Interviewer: A proline sits on a strand of our target, an Amphi-Trp domain-containing protein from Halobellus, with several of a nanobody's hydrophobic side chains gathered around it.

The target reads: MVAGDNGGADSTPEKDERPDADATSPTRIRSLAVTTTDVVDALEARVRRQRRIVLRVTPPFSGRMRARIHDAGVVDEADTEAGADHDAGHSAASPLSLPPERFVDAPPAYPTVDETEDELRASATTYTRERHQNRHREAVEAWREAVRERLVDSVTIPTETGPHTITVSYLS

The starting nanobody reads: EVQLVESGGGLVQAGGSLRLSCAASGSISSAKETGWYRQAPGKQRVVVASIFRSGSADYSNSVKGRFTISRDNAKNTVYLQMNSLKPEDTAVYYCWLLSSSNAFYWGQGTQVTVSS

The predicted pose of the binder on its target:
Amino acid sequence: MVAGDNGGADSTPEKDERPDADATSPTRIRSLAVTTTDVVDALEARVRRQRRIVLRVTPPFSGRMRARIHDAGVVDEADTEAGADHDAGHSAASPLSLPPERFVDAPPAYPTVDETEDELRASATTYTRERHQNRHREAVEAWREAVRERLVDSVTIPTETGPHTITVSYLS
Amino acid sequence: EVQLVESGGGLVQAGGSLRLSCAASGSISSAKETGWYRQAPGKQRVVVASIFRSGSADYSNSVKGRFTISRDNAKNTVYLQMNSLKPEDTAVYYCWLLSSSNAFYWGQGTQVTVSS
Repeated sequence: MVAGDNGGADSTPEKDERPDADATSPTRIRSLAVTTTDVVDALEARVRRQRRIVLRVTPPFSGRMRARIHDAGVVDEADTEAGADHDAGHSAASPLSLPPERFVDAPPAYPTVDETEDELRASATTYTRERHQNRHREAVEAWREAVRERLVDSVTIPTETGPHTITVSYLS
Repeated sequence: EVQLVESGGGLVQAGGSLRLSCAASGSISSAKETGWYRQAPGKQRVVVASIFRSGSADYSNSVKGRFTISRDNAKNTVYLQMNSLKPEDTAVYYCWLLSSSNAFYWGQGTQVTVSS
């Protein structure tokens, strides 16, 4: 019996620029649930340059997905490595890494320790390290609240087939 | 409506440098995010770098330390400085912009070819 090869595959090289099945494509995602705390924590970590923190969505993708805070780390590239290293190019579904900045509309500048020190020294209160630490903590909490007030209802991500908009639901 | 036009691509030897520019037809000062992605022959598009309104930048691991993204709001232009170029950086590079209203815009692309 023949191998069932009738030559159709060798004559159409330009037609399949859409290799991904819907199950492996982020375009299957219609809504995304995430906690407000995860978004604020991730954004704070990124603006402080402490860690490469993202909101991560793990495949397979479906219409309703959950994003969770994920520490990609300077040395931990496992989500990219798992998706890219064992197959040719982009053939397996990779976790979706979402920068927290996409979830927040025009967040205020993060307070610096120098700014809060200057404010304390300009006040009538005598400077101490403890008072500076308290003033800075209060400034950071005010910043975190301002971020919560600016959370968006949808995010748009670049995908292999173009922009894709996802509705965001916050779990408190 | 924002139109984006890339320029600065070309042919360069490995180890060389190029600076890509992306000129926007309107103000980019309120844009949430701008960035670059690239598409190598026969491959899917991948994000290379992005920069947010805050000035925070994000890079793919393959270009980190070699590429620098910046935005000049006064000139409505986004830049990608590419140093220590490798043959695997050969691709069409596209600029993109995410507006404050979540509208997404893409440029036409500029070819970068790195010879060994």

What does the interface look like?

Designer: That proline is Pro158, numbering each chain sequentially, without an antibody scheme. The binder's Val47, Trp96 and Phe104 rest against it, while its Glu33 and Asp58 form salt bridges with the target's Arg102 and Arg46, respectively. All structures and binding outcomes here are computed predictions, not measurements.

Interviewer: Each mutant starts from the best design so far, the template. Does S54N improve affinity?

Designer: Yes, predicted affinity improves, and this becomes the template. In CDR2, Ser54 has no stable partner, whereas the longer Asn54 grazes the target's Glu101. So faint a contact hardly explains the gain.

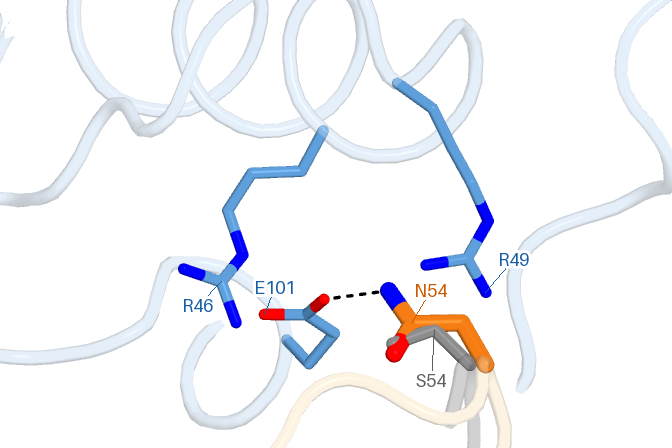
S54N near target Arg46, Arg49 and Glu101, with the old side chain gray and overlaid on the new pose, the new one orange and target residues blue. Each close-up shows one of several predicted models, with close polar atoms joined by dashes; only those that persist from model to model count as bonds in the text.

Interviewer: Is R53S expected to keep, gain or lose binding?

Designer: It is likely to gain, so it carries forward. Arg53 in CDR2 only brushes the target's Ala106, and Ser53 has no lasting contact. The pose shifts, and binder Asn102 loses its hydrogen bond to the backbone of target Ser154. The contacts leave this gain unexplained.

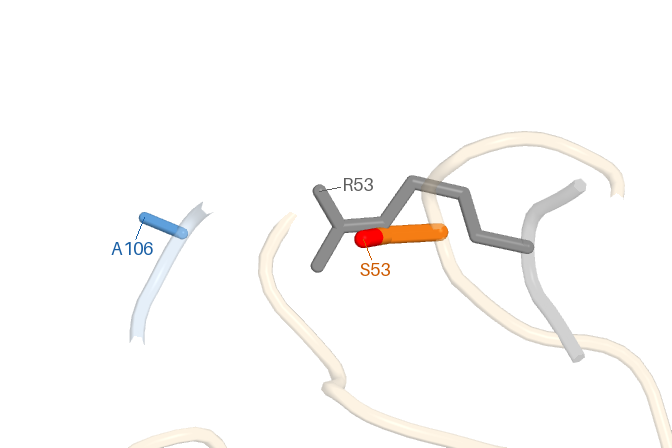
R53S beside target Ala106.

Interviewer: Is the effect of F104L positive, negative or null?

Designer: Positive in the prediction, and the template takes it. In CDR3, Phe104 by now rests only on the target's Pro163, while Leu104 spans Pro158, Gly162 and Pro163, perhaps fitting those nonpolar proline rings better. As the pose shifts, the backbone of binder Tyr59 gains a hydrogen bond to target Arg52, and binder Tyr37 and Val47 leave Pro158.

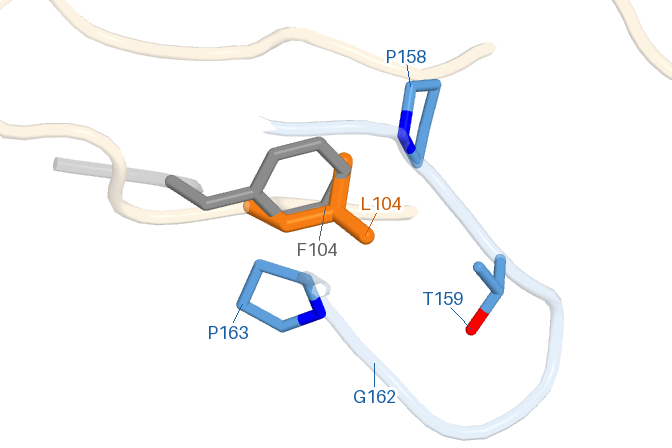
F104L with target Pro158, Thr159, Gly162 and Pro163.

Interviewer: Is the D58L mutant stronger or weaker than the template?

Designer: Weaker, as modelled, so Asp58 stays. This CDR2 aspartate forms salt bridges with the target's Arg46 and Arg52, while leucine keeps only the packing on Pro99. Binder Tyr59 also loses its bond to Arg52, and binder Lys64 comes close to that like charge. This basic patch seems to want an acid.

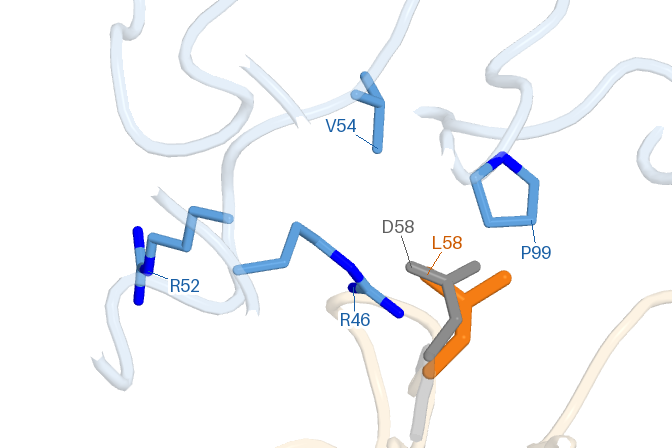
D58L among target Arg46, Arg52, Val54 and Pro99.

Interviewer: Is N102H bad news for binding?

Designer: Yes, the predicted loss is large, and the change is dropped. Asn102 in CDR3 skims the target's Thr156 and Pro163. His102 packs against Thr156 and hydrogen-bonds to it, and binder Tyr37 returns to target Pro158. These added contacts don't account for the loss.

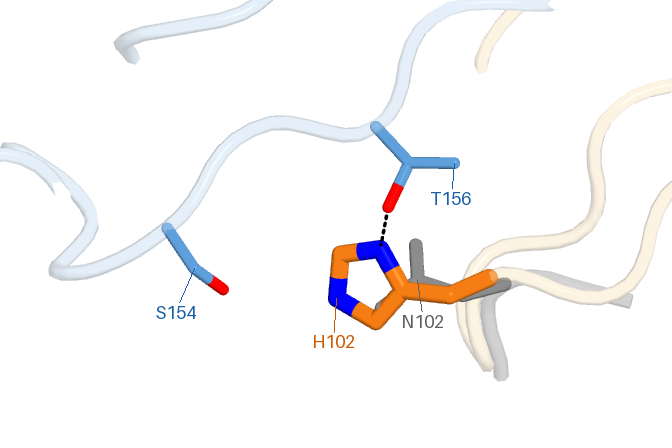
N102H near target Ser154 and Thr156.

Interviewer: Does L104I improve affinity?

Designer: No, computed affinity is steady, so Leu104 remains. Isoleucine still covers the target's Pro158 and Pro163, which may be enough, though it misses Gly162. Binder Tyr37 gains packing on target Pro158, while binder Asp58 leaves target Pro99.

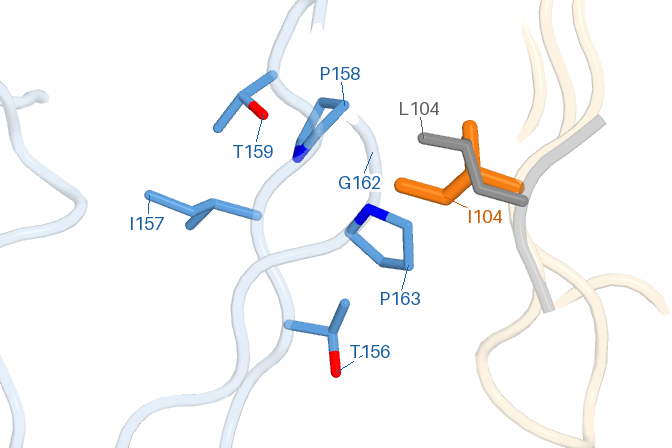
L104I with target Thr156 to Thr159, Gly162 and Pro163.

Interviewer: Should W96V keep, gain or lose binding?

Designer: It is expected to gain, and becomes the template. Trp96, at the base of CDR3, lies against the target's Pro158, which valine scarcely reaches. Meanwhile binder Asp58 adds packing against target Arg52. Possibly less bulk here lets the binder settle better elsewhere.

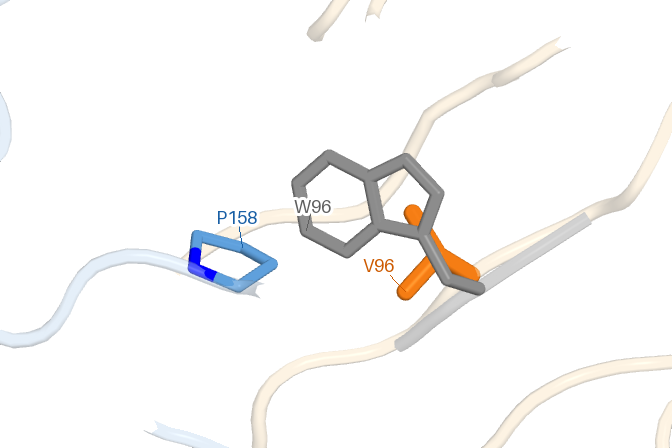
W96V beside target Pro158.

Interviewer: Is the effect of E33F positive, negative or null?

Designer: Strongly negative in the prediction, so Glu33 stays. Its salt bridge from CDR1 to the target's Arg102 disappears, and the binder adopts a different pose, with Phe33 on target Thr156, Pro158 and Pro163. I infer that the charge pair helps orient the binder.

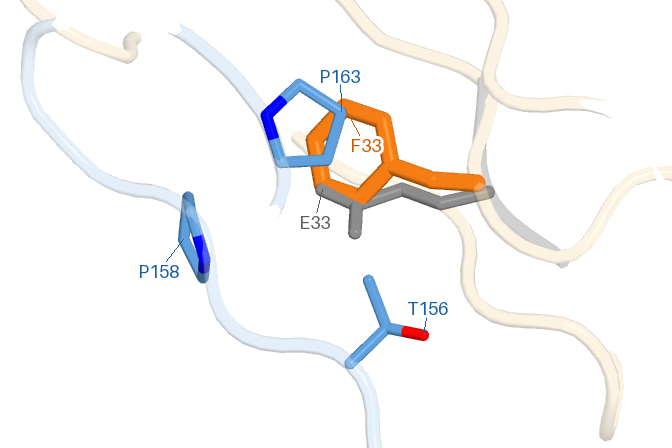
E33F with target Thr156, Pro158 and Pro163, the old binder overlaid on the new pose.

Interviewer: Is the L104Y mutant stronger or weaker?

Designer: Neither, it is predicted to be about on par, and leucine stays. Tyrosine trades the target's Gly162 and Pro163 for Thr156 and Ile157, keeps Pro158, and hydrogen-bonds to the Thr156 backbone. In the shifted pose binder Trp106 reaches Pro158, but binder Arg45 loses its packing and salt bridge with target Glu160, and binder Ala57 its backbone bond to target Arg46. Gains and losses may cancel.

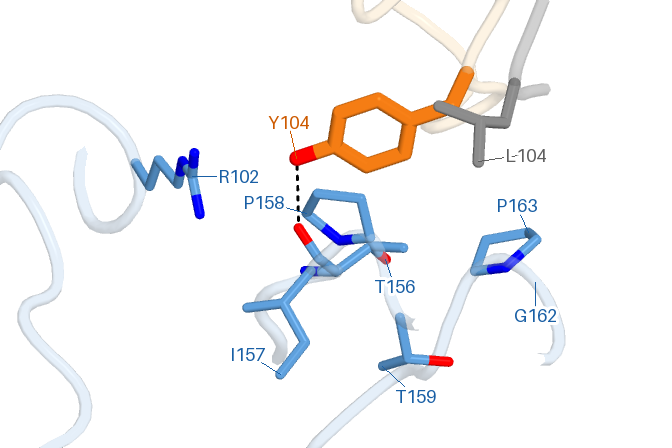
L104Y with target Arg102, Thr156 to Thr159, Gly162 and Pro163.

Interviewer: Is L98Y bad news?

Designer: Yes, modelled binding falls, so CDR3 keeps Leu98, which rests on the target's Thr156. Tyrosine retains that contact, bonds to the Thr156 backbone and reaches target Arg102. The pose shifts, giving binder Tyr37 a hydrogen bond to Arg102 and bringing binder Asn102 and Leu104 to Thr156. However, binder Arg45 and Asn54 part from target Glu160 and Pro107, respectively. The larger ring may displace more useful contacts than it adds.

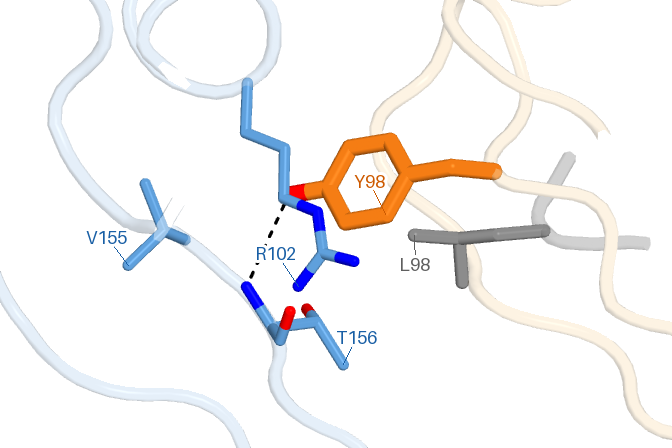
L98Y near target Arg102, Val155 and Thr156.

Interviewer: Could you tell me whether A57Y improves affinity?

Designer: No, predicted affinity holds level, and the template is unchanged. The backbone of Ala57 in CDR2 hydrogen-bonds to the target's Arg46. Tyrosine loses that bond and merely brushes Arg46 and Arg49, suggesting the bond is dispensable.

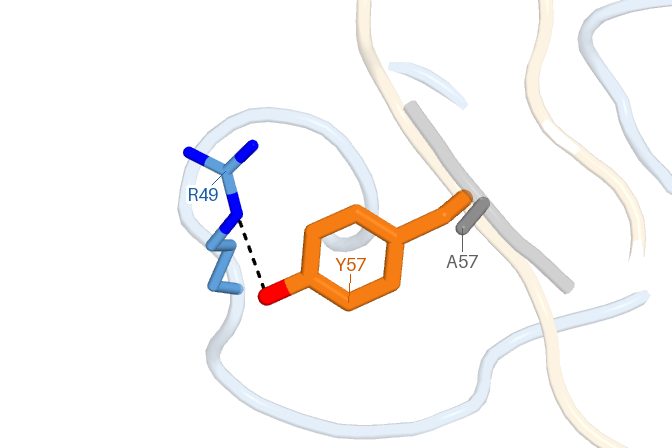
A57Y beside target Arg49.

Interviewer: Would S53R keep, gain or lose binding?

Designer: It is expected to keep it, and Ser53 stays. Serine now grazes the target's Ala106 and Pro107, and arginine grazes Asp105 and Ala106. The pose shifts, and binder Asp58 loses its packing on target Arg52. Reversing the earlier change has no clear cost, so its benefit may depend on the surrounding sequence.

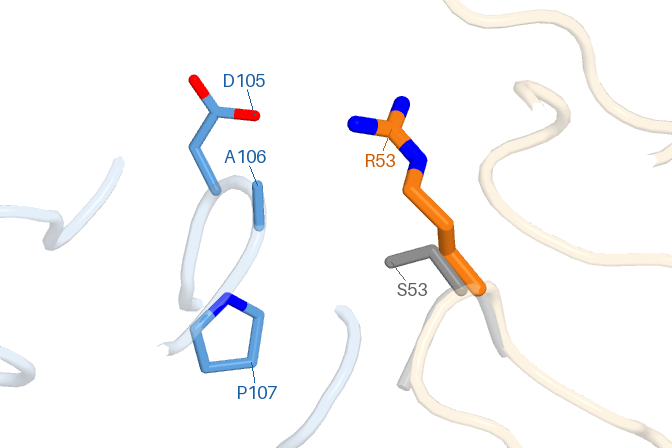
S53R near target Asp105, Ala106 and Pro107.

Interviewer: And A57S: positive, negative or null?

Designer: Null, as computed, so alanine remains. Both residues hydrogen-bond to the target's Arg46 through their backbone, and the added hydroxyl appears to contribute little.

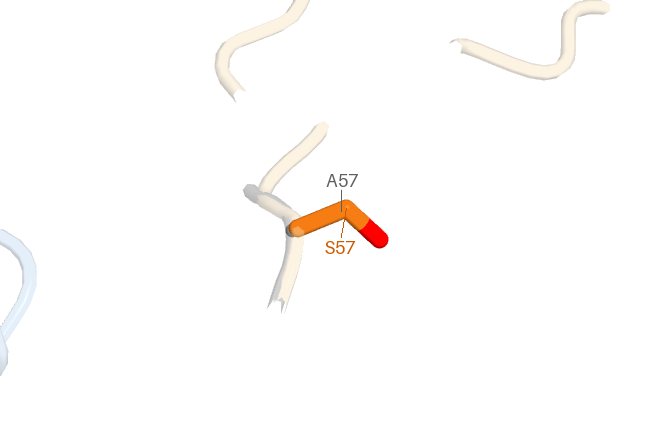
A57S, with no target residue close enough to draw.

Interviewer: Does Y59W make a stronger or weaker binder?

Designer: Neither, the prediction is about even, and CDR2 keeps Tyr59. The backbone bond to the target's Arg52 survives, though binder Asp58 stops packing against that arginine. Which ring is present may matter little when the main chain makes the contact.

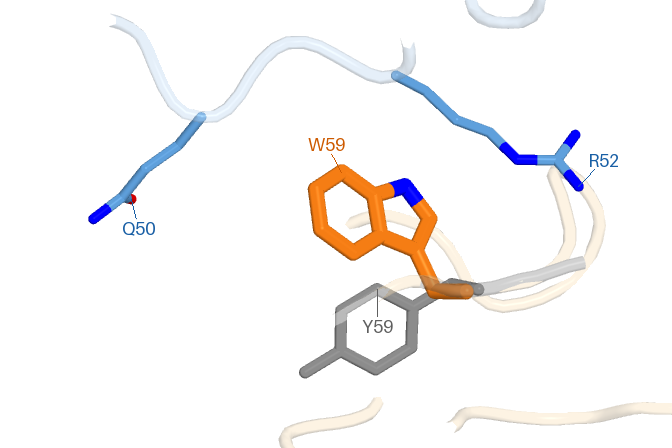
Y59W near target Gln50 and Arg52.

Interviewer: Is L104Q bad news for binding?

Designer: Yes, predicted binding weakens, so leucine stays. Glutamine covers the same target residues, Pro158, Gly162 and Pro163, and adds a hydrogen bond to the Thr159 backbone. Binder Val96 gains packing on Pro158, while binder Asp58 loses it on target Arg52. Burying a polar amide against prolines may cost more than the bond repays.

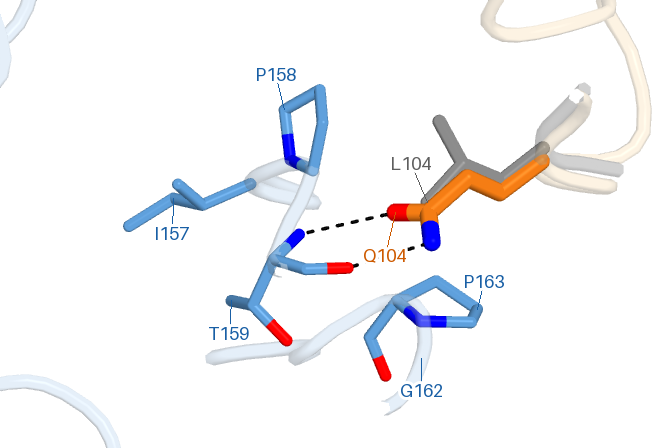
L104Q with target Ile157 to Thr159, Gly162 and Pro163.

Interviewer: Does F52P improve affinity?

Designer: No, modelled affinity drops sharply, and Phe52 stays. Its ring in CDR2 lies against the target's Pro99 and Glu101, whereas proline only skims Arg102 in a different pose. Either the lost ring or proline's constrained backbone could be responsible.

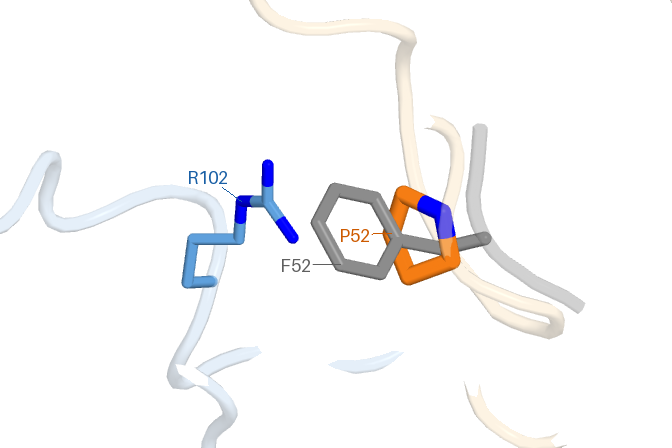
F52P near target Arg102, the old binder overlaid on the new pose.

Interviewer: Which design is best overall?

Designer: The one carrying R53S+S54N+W96V+F104L. It is predicted to bind far better than the start, with a confidently modelled interface.

Its sequence is: EVQLVESGGGLVQAGGSLRLSCAASGSISSAKETGWYRQAPGKQRVVVASIFSNGSADYSNSVKGRFTISRDNAKNTVYLQMNSLKPEDTAVYYCVLLSSSNALYWGQGTQVTVSS

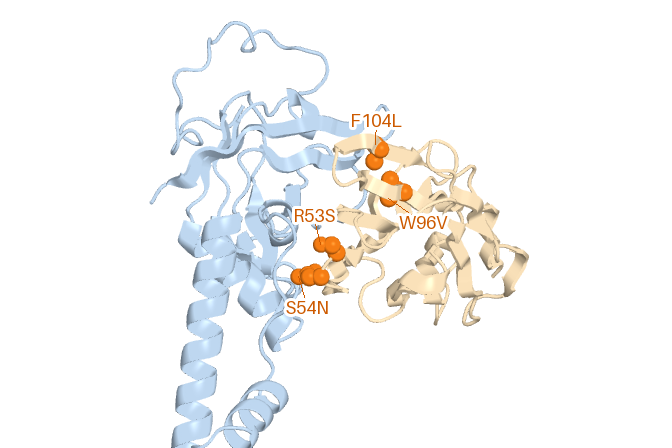
The final complex, with the target pale blue, the binder pale orange and side chains that differ from the start as orange spheres.

Interviewer: What does this target want from a binder?

Designer: The predictions favor acids facing its arginines, with binder Glu33 at Arg102 and binder Asp58 at Arg46 and Arg52, along with the binder's aromatic Phe52 against target Pro99 and Glu101. Around the target's Thr156, Pro158 and Pro163, they favor moderately sized hydrophobic side chains on the binder: Val96, Leu98 and Leu104, with isoleucine or tyrosine tolerated at 104. Binder positions 53, 57 and 59 show some latitude.

They argue against making those acids hydrophobic, and against proline at 52, tyrosine at 98, histidine at 102 or glutamine at 104. Those last three all add hydrogen bonds yet weaken predicted binding, so an extra contact alone is a poor reason to keep a change.